Client: My target is the MD-2-related lipid-recognition domain-containing protein from Rotaria socialis: MIFISLDDFFTPTDQLSIEKVEANIWPPKRNELLTVSVSGVAKETFMRGNYSKTIVYRKYSLPSILGPLSDLGIDLPTSPGSLRMIIFNATIPEVAPAGQYDIYVKANEQDYAEILCVAISWEF

The starting design is a 93-residue minibinder: SEKEEAKDILILQIAMEKEYVDKAKKGELSEQDKKNIKKRADRLIEIVDELNVSKELKDAFYKVIDELKEFAKNPSDEEFKFLDETKKLLEKE

Predicted structure:
Amino acid sequence: MIFISLDDFFTPTDQLSIEKVEANIWPPKRNELLTVSVSGVAKETFMRGNYSKTIVYRKYSLPSILGPLSDLGIDLPTSPGSLRMIIFNATIPEVAPAGQYDIYVKANEQDYAEILCVAISWEF
Amino acid sequence: SEKEEAKDILILQIAMEKEYVDKAKKGELSEQDKKNIKKRADRLIEIVDELNVSKELKDAFYKVIDELKEFAKNPSDEEFKFLDETKKLLEKE
């Protein structure tokens, strides 16, 4: 388990206080599973919500990948308190080209308030 | 170069397709996954439209993107037919 510096990864939100970002491997390696999680303290109950994940490679931005908040590895509803979310979980393709990669993960809860705004960045 | 960047973005996006095929094999491809794949294909068309490359190469890219759209409609475990031909055209240009 590798702890990643927080100063490059997130924008604070009122409803979730981020304590740490962890990765199984850092920096990412081709043909290896990269799992990144965020741990923090939820200040309110989350009943429902959605996430968006936006992949940027060099100057090219792809449309956001959308999904339910529960896909981040949490059971809903949650109580206020400690919470861990898996914000990235994929094997980097062997053919991944050289260059700058940025992954932006944002999430909202049932009233559309933002609870997560995190970025993962690396270069191959 | 603009051609190398086009090659890189298309190879990257098509390589990510194997993850979706694997999900489909497991019966785990959701309706949201299909929507995400379709939106990605539509964005890739926009990228190809703006590339300054030959019409032959653009047409090859469109064929691979059409395979991606067809996969989103009718998921299967079959590999994409036109990927290797498009890679060869990229090397030629």

What does the site look like?

Consultant: The binder lays two helices across target strands and loops. Helix 1 meets the target's I55, Y57, Y60, P93, V95 and P97, a largely hydrophobic surface, along with the positively charged R58 and K59. Helix 2 follows the target from Y60 to L66, touching both side chains and backbone. All structures and outcomes here are computed, with no experiment to confirm them. Each trial makes one or more swaps in the best design so far, the parent, and is compared with it.

Client: What does K39Y do, on helix 2?

Consultant: It is predicted to weaken binding. The binder's K39 rests against target P63, and with tyrosine there the complex cannot be modelled with confidence. Aromatic rings often pair well with proline, but this spot may suit a slender, flexible chain better.

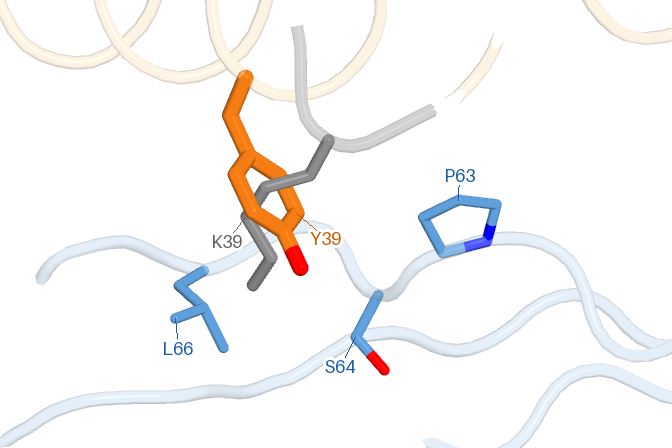
The K39Y swap near target P63, S64 and L66, with the old side chain in gray, the new one in orange and target residues in blue. These views use one predicted model apiece and draw its polar contacts as dashes; a bond that most other predictions lack is treated as absent in the text.

Client: And K39L, at the same position?

Consultant: That is also predicted to bind worse, with no reliable placement. Both replacements remove the charge and add bulk nearer the backbone, so lysine's reach or its polar tip may matter beside target P63.

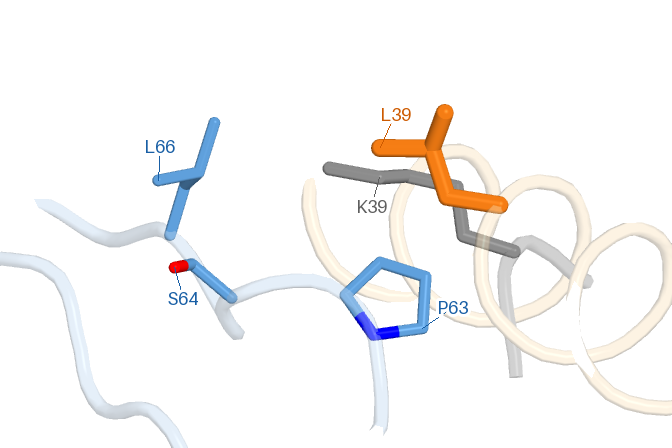
The K39L swap with target P63, S64 and L66.

Client: How about I11F, on helix 1?

Consultant: Predicted binding is essentially unchanged. Phenylalanine leans on target V95 as isoleucine does, and the binder's R40 picks up a contact with target I65. The larger hydrophobic group seems tolerated without being useful, so the swap is not kept.

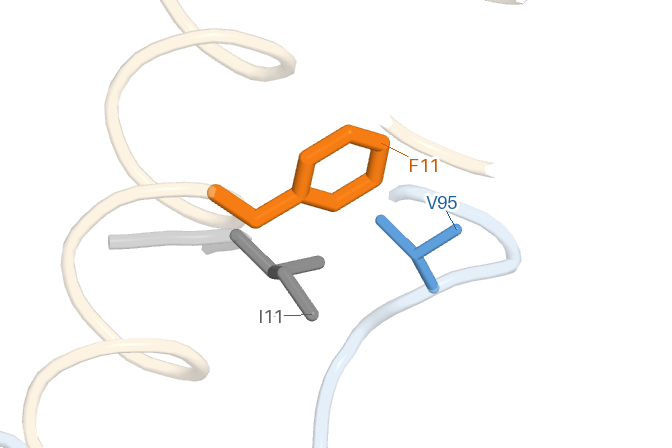
The I11F swap beside target V95.

Client: What happens with A15D, one turn along?

Consultant: The calculation disfavors it. The binder's A15 sits against target P93, whereas the variant has no dependable pose. A methyl group suits proline's nonpolar ring, and aspartate would probably bring an unpaired charge into a tight space.

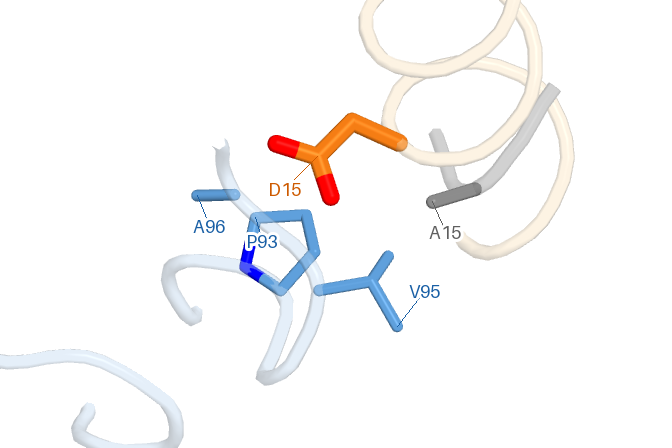
The A15D variant laid onto the parent's pose, with target P93, V95 and A96.

Client: What about E19R+R40Y, one swap on each helix?

Consultant: This variant is expected to be a weaker binder. In the parent, E19 only grazes target A90, and R40 lightly brushes target L62, P63 and I65. The new side chains cannot be placed confidently, and neither swap can be blamed separately.

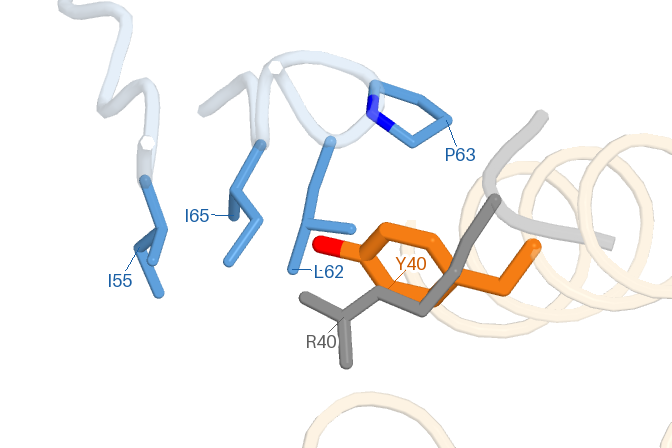
The R40Y swap with target I55, L62, P63 and I65.

Client: And Q13I, on helix 1?

Consultant: It is predicted to bind worse. The binder's Q13 has no consistent contact with the target, and the variant's placement is uncertain, so the contacts do not explain this result.

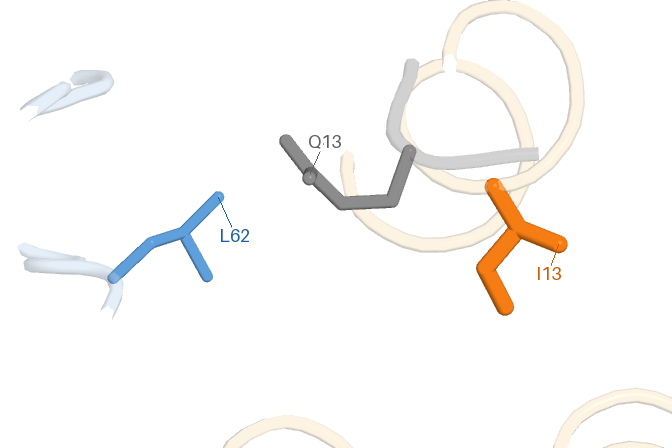
The Q13I variant laid onto the parent's pose, with target L62.

Client: How does N36M fare, on helix 2?

Consultant: The modelled interface deteriorates. The binder's N36 lies against target I65 and hydrogen-bonds to the backbone of target L66. Methionine offers hydrophobic surface but lacks the amide for that bond, which may be why no convincing pose emerges.

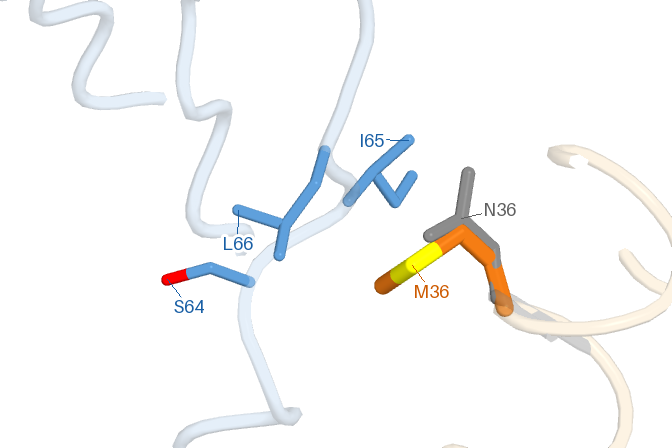
The N36M variant laid onto the parent's pose, with target S64, I65 and L66.

Client: What does D8E+L12M do to helix 1?

Consultant: The pair is predicted to weaken binding. The parent's D8 hydrogen-bonds to target Y57 and touches both it and target P97, while the parent's L12 also presses on that tyrosine. The variant has no trustworthy pose. A longer acid could misalign the bond, or methionine could fit less snugly than leucine, but the trial does not separate these possibilities.

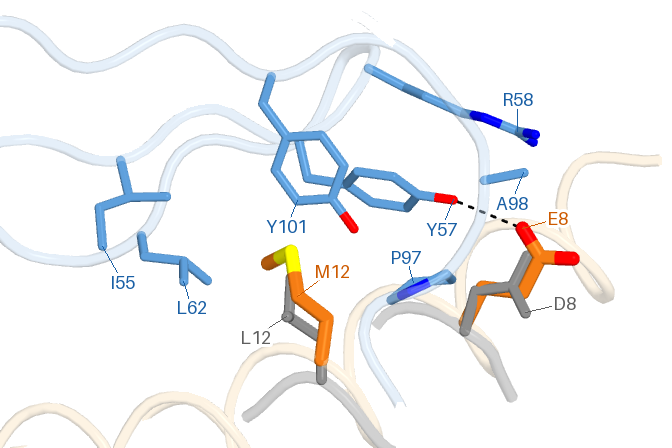
The D8E+L12M swaps with target I55, Y57, R58, L62, P97, A98 and Y101.

Client: And N36L+I47Y, both on helix 2?

Consultant: That combination is disfavored by the calculation, and its geometry is unresolved. Leucine cannot reproduce the hydrogen bond from binder N36 to target L66, and tyrosine may be too bulky where binder I47 meets target Y60. Either swap, or both, could be responsible.

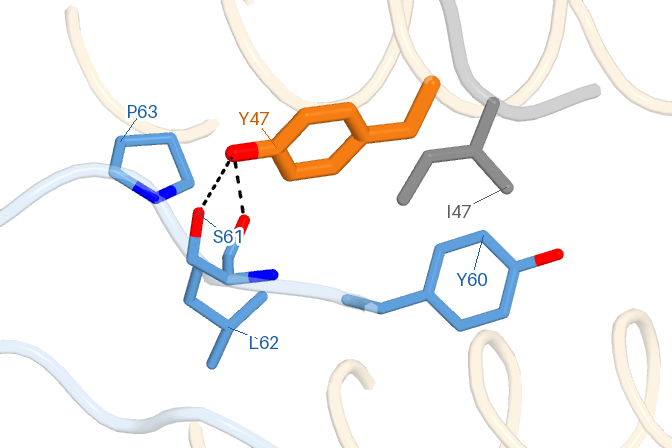
The I47Y swap with target Y60, S61, L62 and P63.

Client: What about E5A, near the start of helix 1?

Consultant: It is predicted to bind about as well as the parent, which stays in place. The binder's E5 forms salt bridges with target R58 and K59, while alanine merely skims target Y60. Those bridges apparently add little, perhaps because water competes for the charges and a long side chain is costly to hold still.

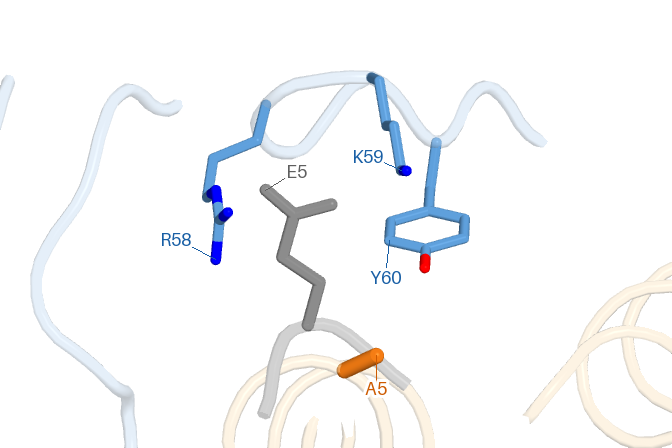
The E5A swap with target R58, K59 and Y60.

Client: How does N36Q turn out?

Consultant: It is expected to be a weaker binder, with no settled pose. Glutamine keeps the amide but carries it one carbon farther out. Taken with the methionine result, this suggests that asparagine's short reach matters for fitting against target I65 and the L66 backbone.

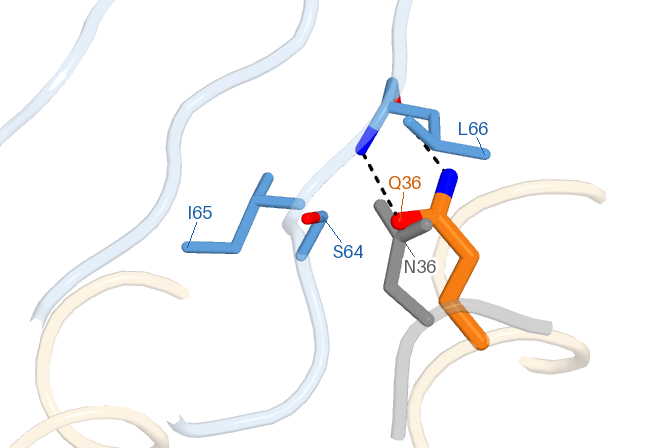
The N36Q swap with target S64, I65 and L66.

Client: And E5D+E17Q, both on helix 1?

Consultant: This design is predicted to bind far better, and it becomes the parent. The binder's D5 keeps the salt bridge to target R58, gives up the one to K59, and now both hydrogen-bonds to and rests against target Y60. The shorter acid plausibly fits this loop more closely. Binder position 17 has no steady target contact before or after, but removing its charge could act indirectly, so the gain belongs to the pair.

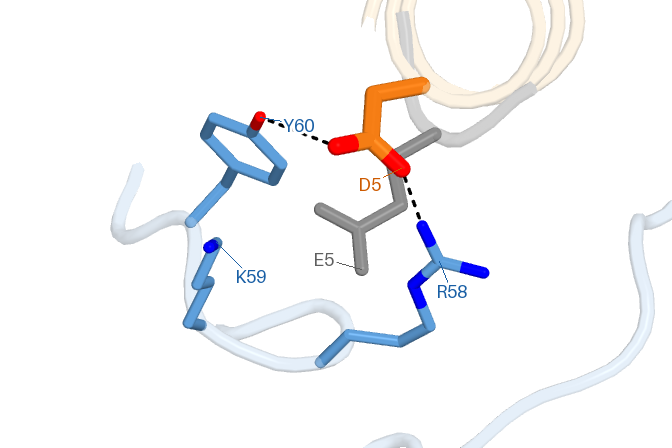
The E5D swap with target R58, K59 and Y60.

Client: What does I11F+N36Q do on that parent?

Consultant: The modelled interface deteriorates sharply. The parent's I11 meets target V95, and its N36 holds target I65 and the L66 backbone, but the variant cannot be positioned reliably. On the earlier parent, I11F alone is neutral and N36Q alone is disfavored, which makes glutamine the likelier cause. Neither swap is kept.

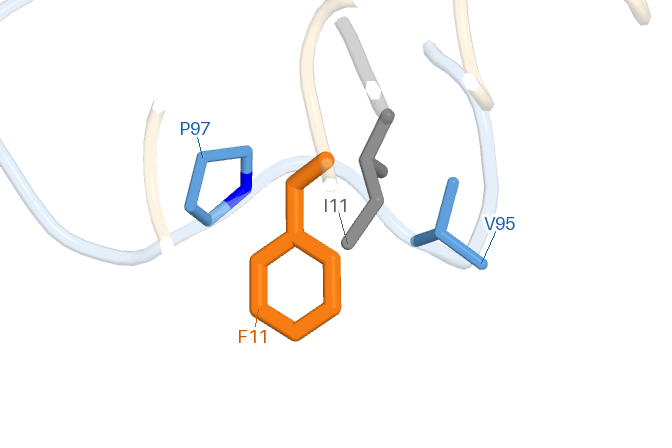
The I11F swap with target V95 and P97.

Client: What about D8N, on helix 1?

Consultant: It is predicted to strengthen binding and is carried forward. In this parent, D8 also has a salt bridge with target R58. Asparagine loses that bridge but preserves the hydrogen bond to target Y57 and the packing against Y57 and P97, while binder L12 gains a contact with target Y101. A neutral amide of similar size is probably easier to bury against those rings than a charged carboxylate.

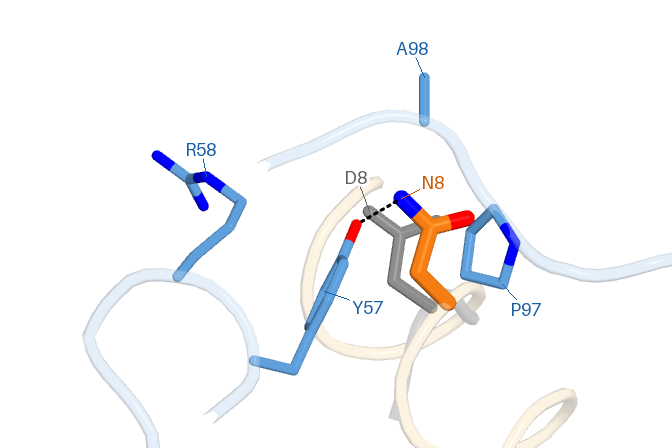
The D8N swap with target Y57, R58, P97 and A98.

Client: And M16F, farther along that helix?

Consultant: It is predicted to bind worse, so methionine stays. The parent's M16 touches target L62, whereas phenylalanine lies against target P93, and the hydrogen bond from binder D5 to target Y60 disappears. The rigid ring may shift the helix enough to disturb that distant bond.

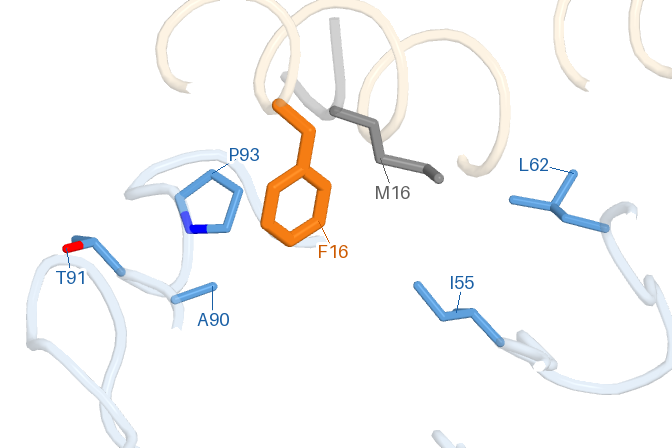
The M16F swap with target I55, L62, A90, T91 and P93.

Client: How does R43N fare, on helix 2?

Consultant: The calculation favors it, and it becomes the parent. The binder's R43 hydrogen-bonds to the backbone of target S61 and touches target P63, while asparagine keeps only the proline contact. Elsewhere, binder D5 gains packing against target R58, and binder I9 and Q13 reach target L62. Contacts are lost between binder L12 and target Y57, binder M16 and target L62, and binder I47 and target Y60. The shorter side chain may let the helices settle differently around the loop, with the gains outweighing the losses.

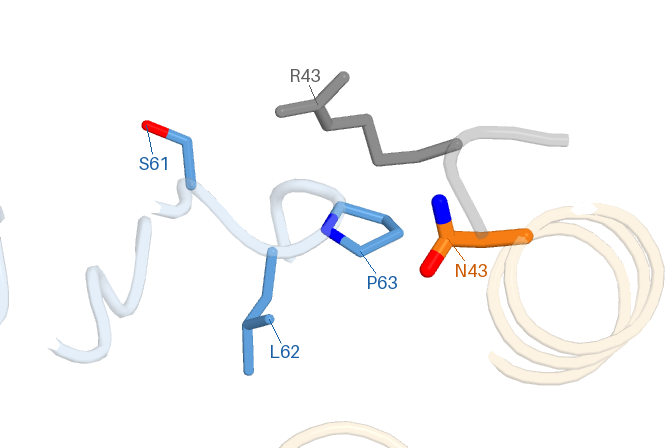
The R43N swap with target S61, L62 and P63.

Client: Which design comes out best overall?

Consultant: The one carrying E5D+D8N+E17Q+R43N. It is predicted to bind far better than the starting design, and its interface is modelled with confidence.

Its sequence is: SEKEDAKNILILQIAMQKEYVDKAKKGELSEQDKKNIKKRADNLIEIVDELNVSKELKDAFYKVIDELKEFAKNPSDEEFKFLDETKKLLEKE

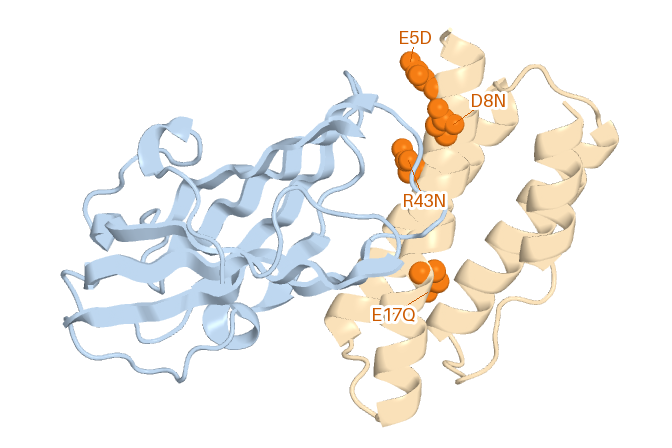
The whole final complex, with the target in pale blue, the binder in pale orange and the side chains that differ from the start as orange spheres.

Client: So what does this target want from a binder?

Consultant: The predictions favor short polar side chains around a hydrophobic strip of moderate size. On helix 1, that means aspartate at position 5 for target R58 and Y60, favored in company with Q17, and a neutral asparagine at position 8 for target Y57 and P97. In the strip, binder I9 meets target Y60 and L62, I11 meets target V95, L12 meets target P97 and Y101, the small A15 meets target P93, and the flexible M16 meets target I55.

On helix 2, they favor asparagine at position 36 for target I65 and the L66 backbone, with binder Q32 also against L66. Lysine at position 39 covers target P63 and, in the final design, hydrogen-bonds to the target's S64 backbone. At position 43, a compact asparagine beside that proline is preferred to arginine.

The predictions argue against an acid at binder position 15, phenylalanine at 16, longer side chains at 36, and leucine or tyrosine at 39. Isoleucine at 13 is disfavored too, for unclear reasons. Close fit and well-placed hydrogen bonds appear to count for more at this site than added bulk or extra salt bridges.